# A minibinder for a bacterial alpha/beta fold hydrolase

Target, a bacterial alpha/beta fold hydrolase or one domain of it: MLGLSLGGVVAQWLGIHVPERVDRLVLSNTAAYLGPANQWDRPILELLEAPDMQGTAETFLNNWFPAHMLRGDNEVVEGFRRTLLATRREGVAGSWAAVRDVDQRRTAALIQNPTLVIAGEHDTVTSADHGKELAATVPGARLTVLPTVHMANVEGQTEFLAAVVAFLAEGA

Starting binder, 83 residues: SFDVRVVEDDDGNVSVVEVSDGDVEVQVYFDPGGMLSFVLNIRADRPLSEDELYRILQEAMDEATERGLPLFLAVVVDRRPRS

Computed backbone of the complex, before any changes:
């Protein structure tokens, strides 16, 4: 099982609570904890009160991609921009509330599945330190740090796939 | 050599992208309700080689990226090899 960012929080939950549904676990650009919770309340409120998604979309893109991809007419970045602009603010608020309320710092130690943690060296959303702490918490977890921002699978696809596939193939 | 199938909800939003080659089926589930996440589900009737797994994951990620969909991947690998 592979989860990135919020999907990585879900993947951790499955490893904690439903380990029989998981063979191997890959946790990419994620964290066990992104609190304290009060830091999220104002951004959530401002999102719900904003006139449109334009400011929110730019914030996501600036956090997700390196500056060189954000410049010019990058078709990949523009695809993500369209999705963000079309996303309902209530859905984003729900995702941020989930991030606000999650705290798996103690329960991640219960994960018994073989685990690979992937982190982005330049990730400002879920830092390499968050990934290091997660890997230190999950028994026997391995850590791989890629020279990427948040969207490691897009920015560093070759290295990302190589790490994921090598790890998953060990279970075959 | 993968066939690609797209499933849309009643509002025209993409909810599933399915990639398959007969024995191997890859499904990418999206939350059209506005959460920026999706789940990758891989079903295989046989063990997958490294090259096959790489190609499957690459195709799924390329499809999601082409559609501007944030990647929150979940891979399900069949643990029972074919006799």
């Amino acid at each position: 099982m592979l989860g990135l960012s919020l999907g990585g929080v879900v993947a951790q939950w499955l490893g904690i609570h439903v380990p029989e549904r998981v063979d191997r676990l890959v946790l990419s650009n994620t964290a066990a904890y992104l609190g304290p919770a009060n830091q999220w309340d104002r951004p959530i409120l401002e999102l719900l009160e904003a006139p449109d998604m334009q400011g929110t979309a730019e914030t996501f893109l600036n956090n997700w991609f390196p500056a060189h991809m954000l410049r010019g007419d990058n078709e990949v970045v523009e695809g993500f921009r369209r999705t963000l602009l079309a996303t309902r603010r209530e859905g984003v608020a729900g995702s941020w509330a989930a991030v606000r309320d999650v705290d798996q710092r103690r329960t991640a130690a219960l994960i018994q599945n073989p685990t690979l943690v992937i982190a982005g060296e330049h990730d400002t959303v879920t830092s390499a330190d968050h990934g290091k702490e997660l890997a230190a918490t999950v028994p026997g977890a391995r850590l791989t740090v890629l020279p990427t921002v948040h969207m490691a699978n897009v920015e560093g696809q070759t290295e990302f796939l190589a790490a994921v596939v090598a790890f998953l193939a060990e279970g075959a | 050599s993968f066939d690609v199938r797209v499933v849309e909800d009643d509002d025209g939003n993409v909810s599933v992208v399915e990639v398959s080659d007969g024995d191997v089926e890859v499904q990418v589930y999206f939350d059209p309700g506005g959460m920026l996440s999706f789940v990758l589900n891989i079903r295989a009737d046989r063990p997958l080689s490294e090259d096959e797994l790489y190609r499957i994951l690459q195709e799924a990620m390329d499809e999601a990226t082409e559609r501007g969909l944030p990647l929150f991947l979940a891979v399900v690998v069949d643990r029972r090899p074919r006799s």

The binder's helix 1 initially lies against a largely hydrophobic helical surface of the target, including Phe160, Leu161, Val165 and Leu168. The following loop passes the target's Trp64 and Phe80, then leads into strand 5, which pairs with the target's N-terminal backbone.

All structures here are computed, and binding changes reflect a model's assessment of each interface rather than measurements. Each mutant is built on and compared with the reference, meaning the best design so far.

## Helix 1 and the surrounding loops

The first mutant combines E50Q and L53M and performs about the same in silico. Both positions lie in helix 1. Gln50 rests on the target's Val165 and Ala169 as glutamate does, and Met53 takes over leucine's contacts with Val165 and Leu168. Similarly sized side chains appear sufficient here, with no evident need for the negative charge. Neither replacement is kept.

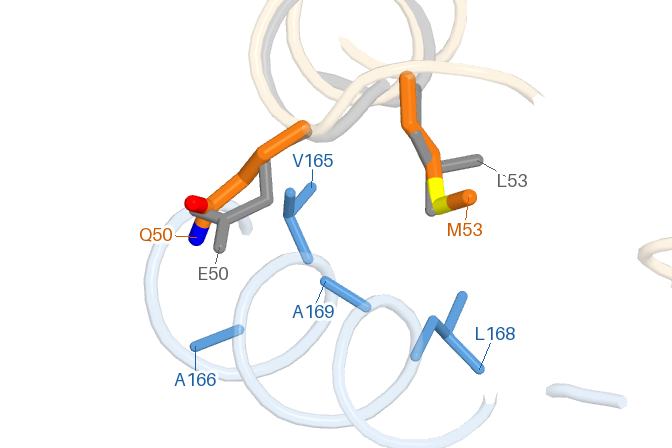
E50Q and L53M beside the target's Val165, Leu168 and Ala169, with old side chains gray, new ones orange and target residues blue. Here and below, any dashes link polar atoms that lie close in one sampled model; a bond that most other predictions lack is treated as absent in the text.

M35P is predicted to improve binding and becomes the reference. This loop position only grazes the target's Leu6, Gly91 and Ser95, before and after. The new contacts arise elsewhere: the binder's Pro70 reaches the target's Met151, and its Leu71 reaches Leu2 and Leu4. Proline restricts backbone motion, so it may help by holding the loop in a useful shape.

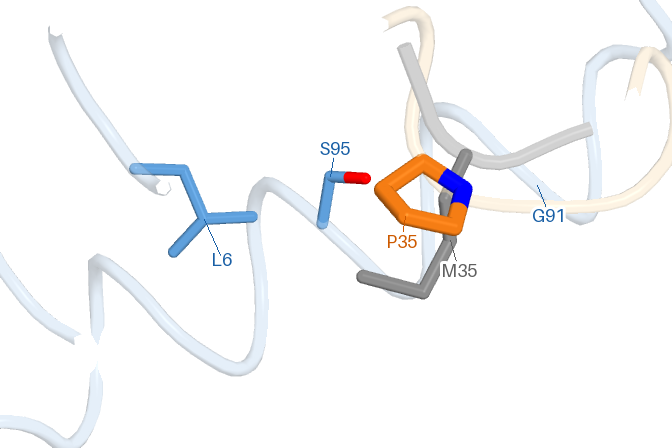
M35P with the target's Leu6, Gly91 and Ser95.

With F30W and D62Y together, the mutant underperforms in silico. Trp30, in strand 3, leans on the target's Thr83 just as phenylalanine does. In helix 1, however, Asp62's hydrogen bond to the target's Gln157 gives way to a glancing tyrosine contact. The binder's Arg67 also loses its backbone hydrogen bond to Thr83. Those polar losses are plausible causes, though either replacement could be responsible.

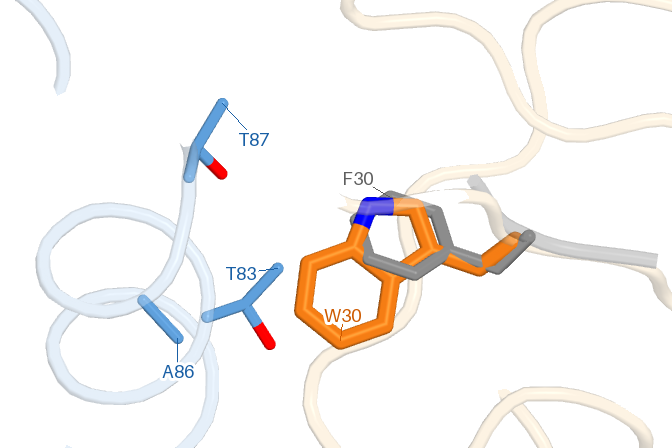
F30W near the target's Thr83, Ala86 and Thr87.

L73H is predicted to impair binding. In the loop before strand 5, Leu73 contacts the target's Met1 and Gly7, whereas the more polar histidine sits against Leu2, Asn153 and Phe160. The whole binder shifts, and its Leu36 leaves the target's Leu84 and Thr87. The cost may come from this rearrangement as much as from histidine itself.

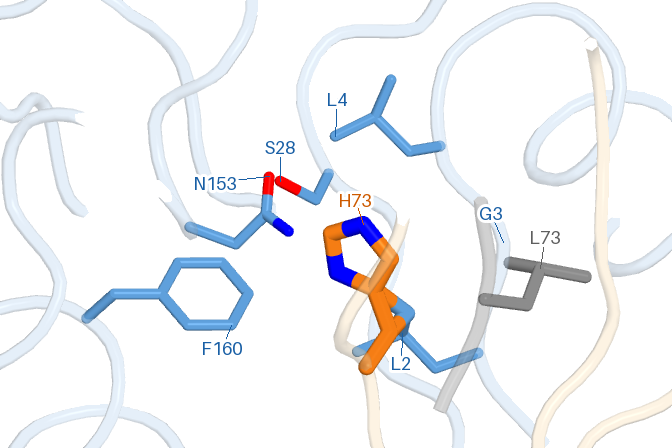
L73H near the target's Leu2, Asn153 and Phe160, with the old binder overlaid on the new pose.

Pairing F30Q with T65V also underperforms in silico. Gln30 has no consistent target contact, so the aromatic ring's packing on Thr83 is gone. In helix 1, Val65 retains threonine's contact with the target's Val76 but loses Val154, despite being more hydrophobic. Both positions give something up, and their effects cannot be separated.

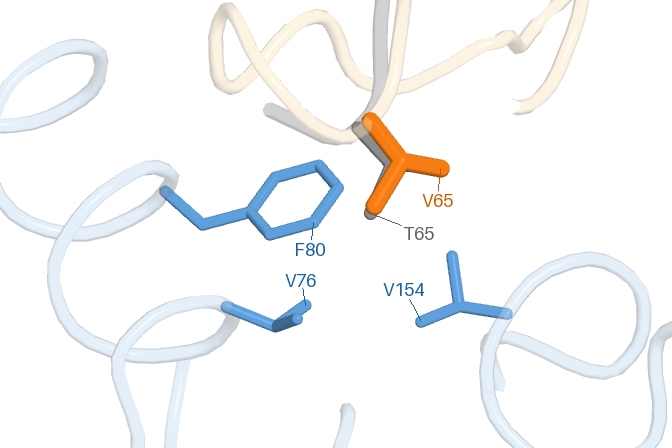
T65V with the target's Val76, Phe80 and Val154.

The L36M and Y54G mutant is predicted to impair binding severely. The binder's loop residue Leu36 nestles among the target's Phe60, Trp64, Leu84 and Thr87; methionine keeps only Phe60 from that group, turning to Leu6 and Ser95. In helix 1, Tyr54 covers the target's Leu161 and Val165, while glycine merely brushes Val165 and is a poor helix former. Disturbing two hydrophobic patches at once probably explains the size of the drop. The reference still carries only M35P.

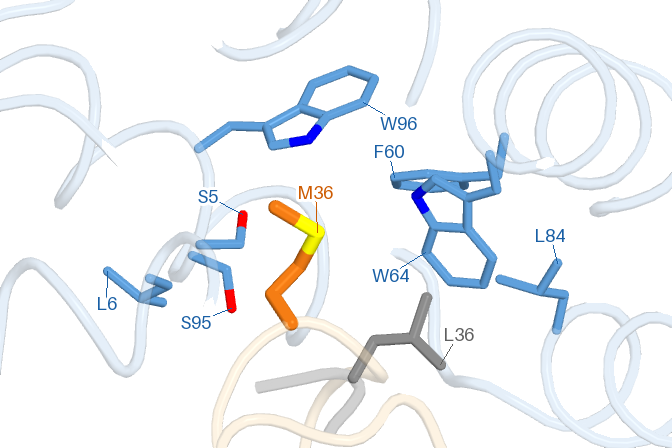
L36M among the target's Leu6, Phe60, Trp64, Leu84 and Ser95.

## The central strands and the start of helix 1

F38G outperforms the reference in silico and is carried forward. Phe38, in strand 4, has no stable target contact, and glycine only skims the target's Gly7. The binder repositions, bringing its Leu53 onto the target's Ala169 while its Leu57 leaves Leu161 and its Thr65 leaves Val154. These contacts do not explain the gain, although removing a bulky ring may allow a different seating.

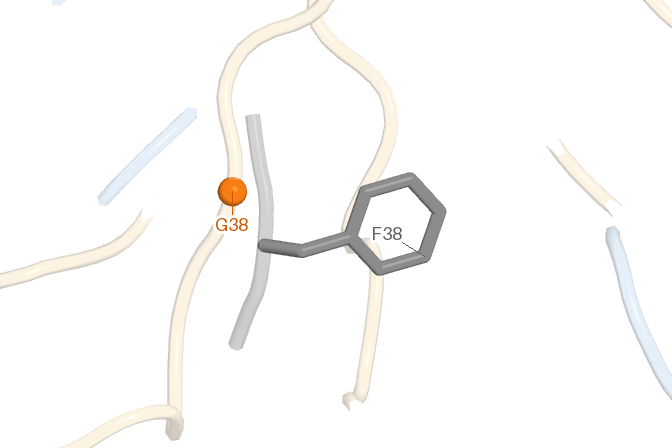
F38G, with the old binder overlaid on the new pose and no target residue close enough to be drawn.

For E50S, the prediction is impaired binding. Serine hardly reaches the target's Val165 and Ala169, on which glutamate packs. Farther away, the binder's Leu73 and Val75 gain backbone hydrogen bonds to the target's N-terminus, resembling the starting arrangement. Serine is both polar and a weaker helix former than glutamate or the tolerated glutamine, which may suit it poorly to a helix facing a hydrophobic surface.

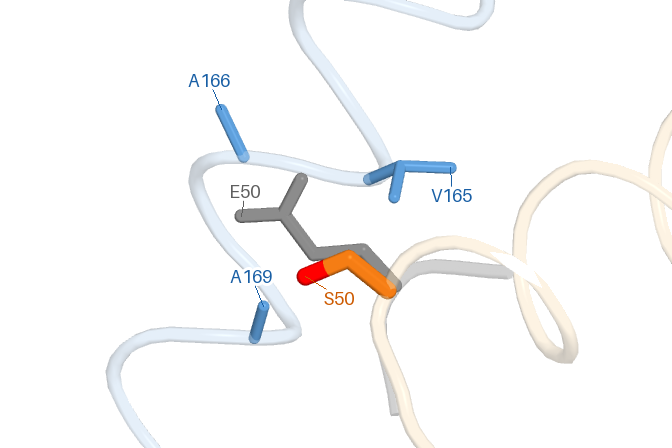
E50S opposite the target's Val165, Ala166 and Ala169.

A triple mutant, V39W with E50F and L69G, underperforms in silico. Val39 in strand 4 fits against the target's Gly7 and Val10, but the much larger tryptophan finds no lasting contact. Phe50 keeps the target's Val165 and trades Ala169 for Ala166. Loop position 69 is marginal either way, with leucine grazing Phe80 and Thr83 and glycine only Phe80. Extra aromatic bulk brings no net benefit in this combination, but no single cause is isolated.

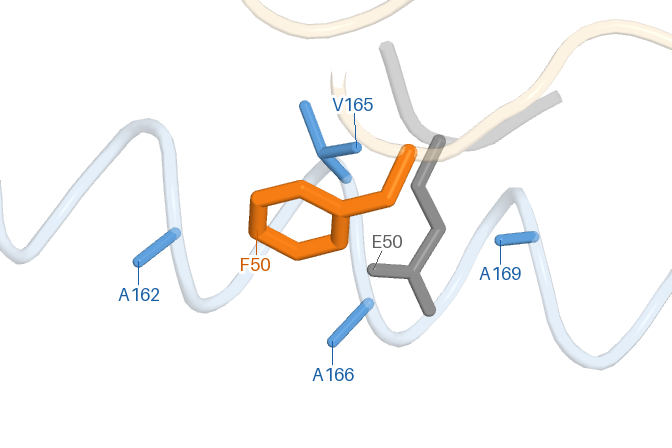
E50F beside the target's Ala162, Val165, Ala166 and Ala169.

D31R is predicted to impair binding as well. The binder's loop residue Asp31 hydrogen-bonds to the target's Ser95, whereas arginine makes only faint contact with Gly94 and Ser95. A short carboxylate is well suited to accepting a bond from a serine hydroxyl, so losing that bond is the likely explanation. The reference stays at M35P plus F38G.

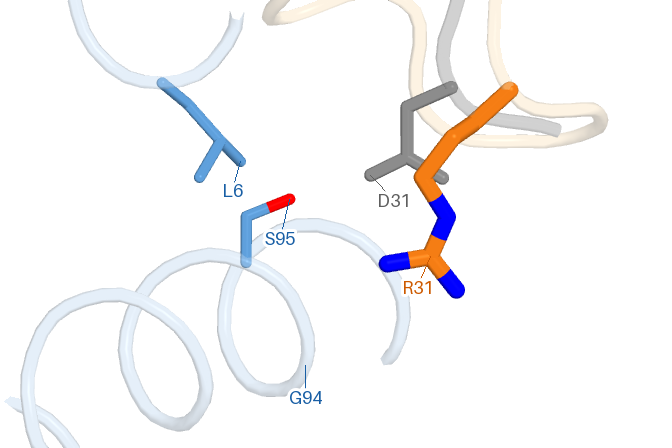
D31R near the target's Leu6, Gly94 and Ser95.

## Strand 5 and its flanking loops

Combining F72A with L73H is predicted to improve binding, and both enter the reference. Phe72 packs against the target's Leu4, Trp64, His150 and Met151, and alanine gives all of that up. Leu73 in this reference has a backbone hydrogen bond to the target's Ser28, which histidine preserves while losing contact with Phe160. Further along, the binder's Val76 and Val77 gain the target's Leu25 and Leu168, respectively.

Removing the ring may let strand 5 settle closer. L73H alone underperforms on the earlier reference, but F38G has since been added, so the reversal cannot be credited to F72A alone.

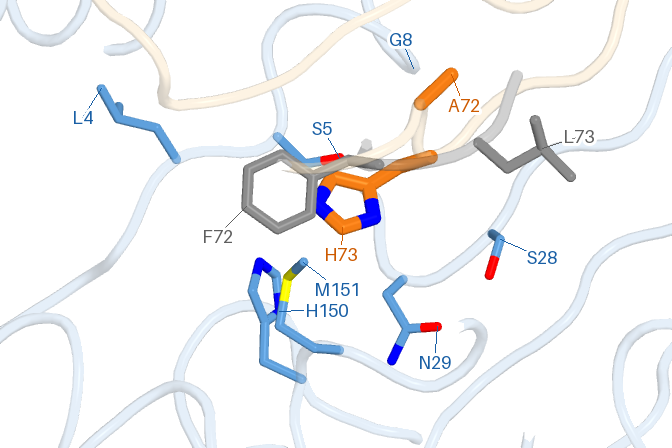
F72A and L73H near the target's Leu4, Ser28, His150 and Met151.

V75I with D78E leaves predicted binding essentially unchanged. Both sit in strand 5. Ile75 maintains valine's backbone pairing and packing with the target's Val26, and its extra carbon reaches Val164. Glu78 stays peripheral, brushing Asp23 as well as the Arg21 that aspartate grazes. These conservative replacements preserve the strand's chemistry and are not adopted.

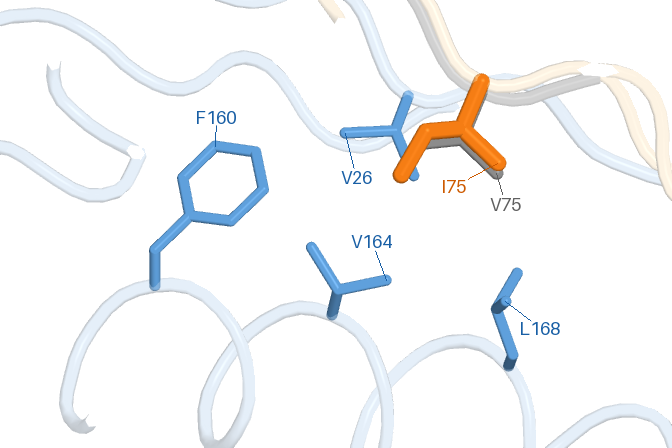
V75I with the target's Val26, Phe160, Val164 and Leu168.

V75I on its own also ties with the reference in silico. Isoleucine again adds the target's Val164 to the Val26 contact, while the binder's Arg79 loses a hydrogen bond to the backbone of Val22. Either beta-branched residue seems to serve, and the two mutants together suggest that D78E matters little. Val75 stays.

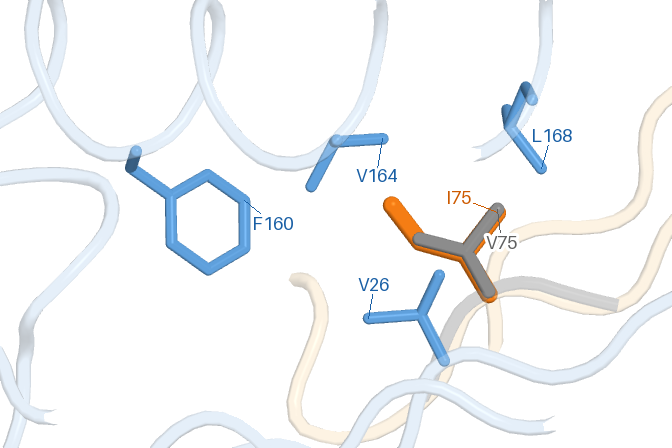
V75I alone, beside the target's Val26 and Val164.

Together, E50A, L71A and R79K outperform in silico and form the new reference. Ala50 largely withdraws from the target's Val165 and Ala169, and in the loop Ala71 barely reaches the Asn153 that leucine packs on. After strand 5, Lys79 keeps arginine's backbone pairing with the target's Arg21 and its positive charge near Asp23, but drops the Glu20 contact and the Val22 hydrogen bond. Elsewhere, the binder's Leu36 gains Trp64, Ala72 gains Asn153, and Arg67 regains its backbone bond to Thr83.

Smaller side chains may ease the overall fit, though none can take individual credit. Alanine is as short as serine but favors helices, consistent with position 50 depending more on helix character than on reach.

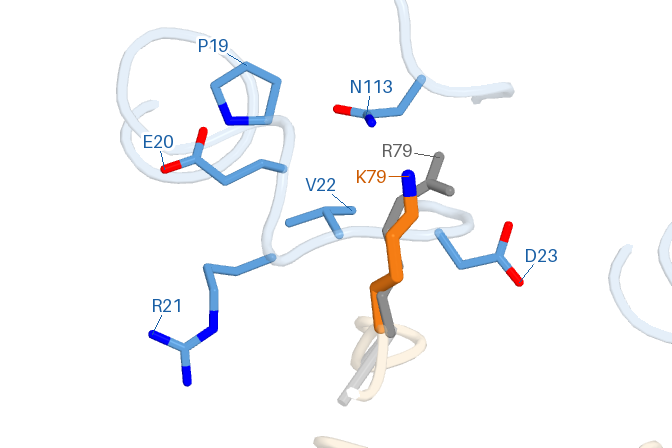
R79K near the target's Glu20, Arg21, Val22 and Asp23.

V77W makes no appreciable difference to predicted binding, so valine remains. Tryptophan preserves strand 5's backbone hydrogen bonds to the target's Asp23 and Arg24 and still packs on Asp23 and Leu168, though no longer on Arg24. Backbone pairing probably matters more here than side-chain size.

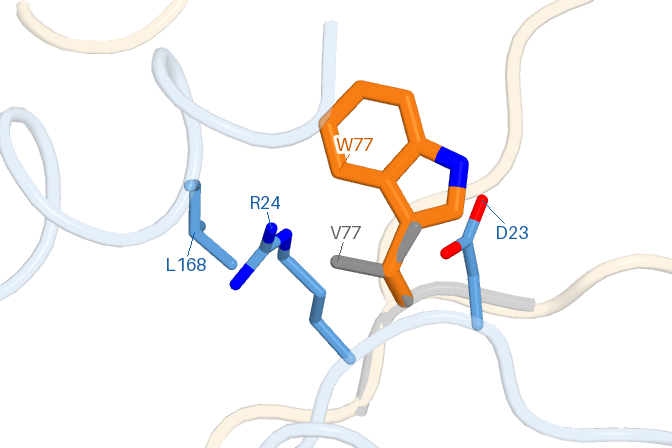
V77W with the target's Asp23, Arg24 and Leu168.

H73Q is likewise neutral in silico and is not kept. In this reference, His73 hydrogen-bonds to the target's His150 and touches Met151. Glutamine loses both interactions but retains the backbone bond to Ser28, suggesting that the main chain does the important work in this pose.

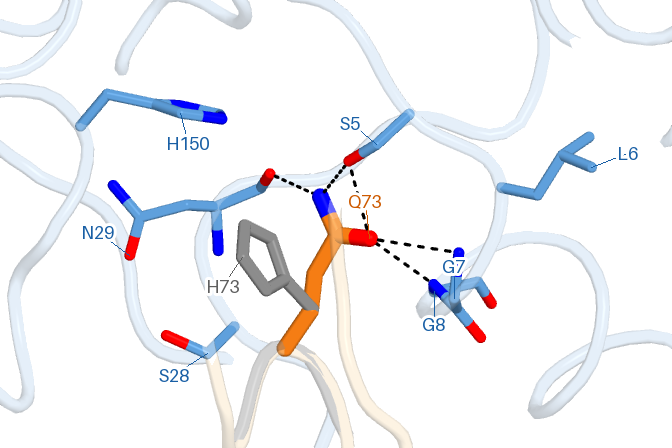
H73Q near the target's Ser28, Asn29 and His150.

## What the target wants from a binder

The best design carries M35P, F38G, E50A, L71A, F72A, L73H and R79K. It far outperforms the start in silico, with a confidently modelled interface.

Its sequence is: SFDVRVVEDDDGNVSVVEVSDGDVEVQVYFDPGGPLSGVLNIRADRPLSADELYRILQEAMDEATERGLPAAHAVVVDKRPRS

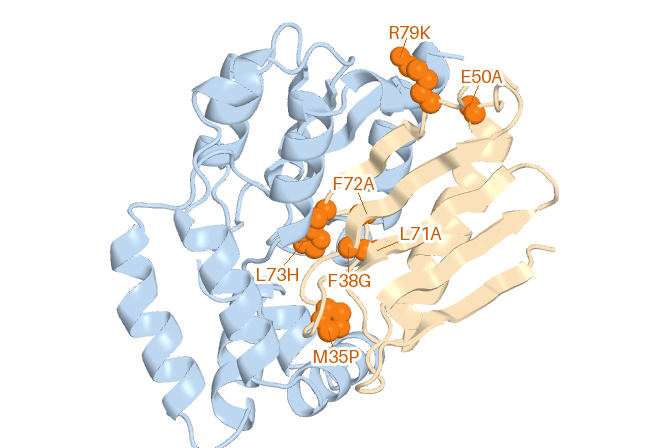
The whole final complex, with the target pale blue, the binder pale orange and side chains that differ from the start as orange spheres.

The predictions favor backbone pairing along the target's strands, with binder positions 73, 75, 77 and 79 bonded to Ser28, Val26, Asp23/Arg24 and Arg21, respectively. Side chains have some freedom here: histidine or glutamine at 73, valine or isoleucine at 75, and valine or tryptophan at 77.

They also favor hydrophobic coverage. The binder's Leu53, Tyr54 and Met61 cover the target helix running from Phe160 to Ala169, its Leu36 meets Phe60 and Trp64, and its Pro70 meets Phe80 and Met151. Short polar residues add hydrogen bonds, notably the binder's Asp62 to the target's Gln157 and, where tested, Asp31 to Ser95.

Elsewhere, the preferred designs have proline at 35, glycine at 38 and alanine at 50, 71 and 72, although the alanines are only tested in combinations. The predictions argue against arginine at 31 and serine at 50 and, less certainly, against tryptophan at 39, tyrosine at 62, or disturbing Leu36 and Tyr54 together.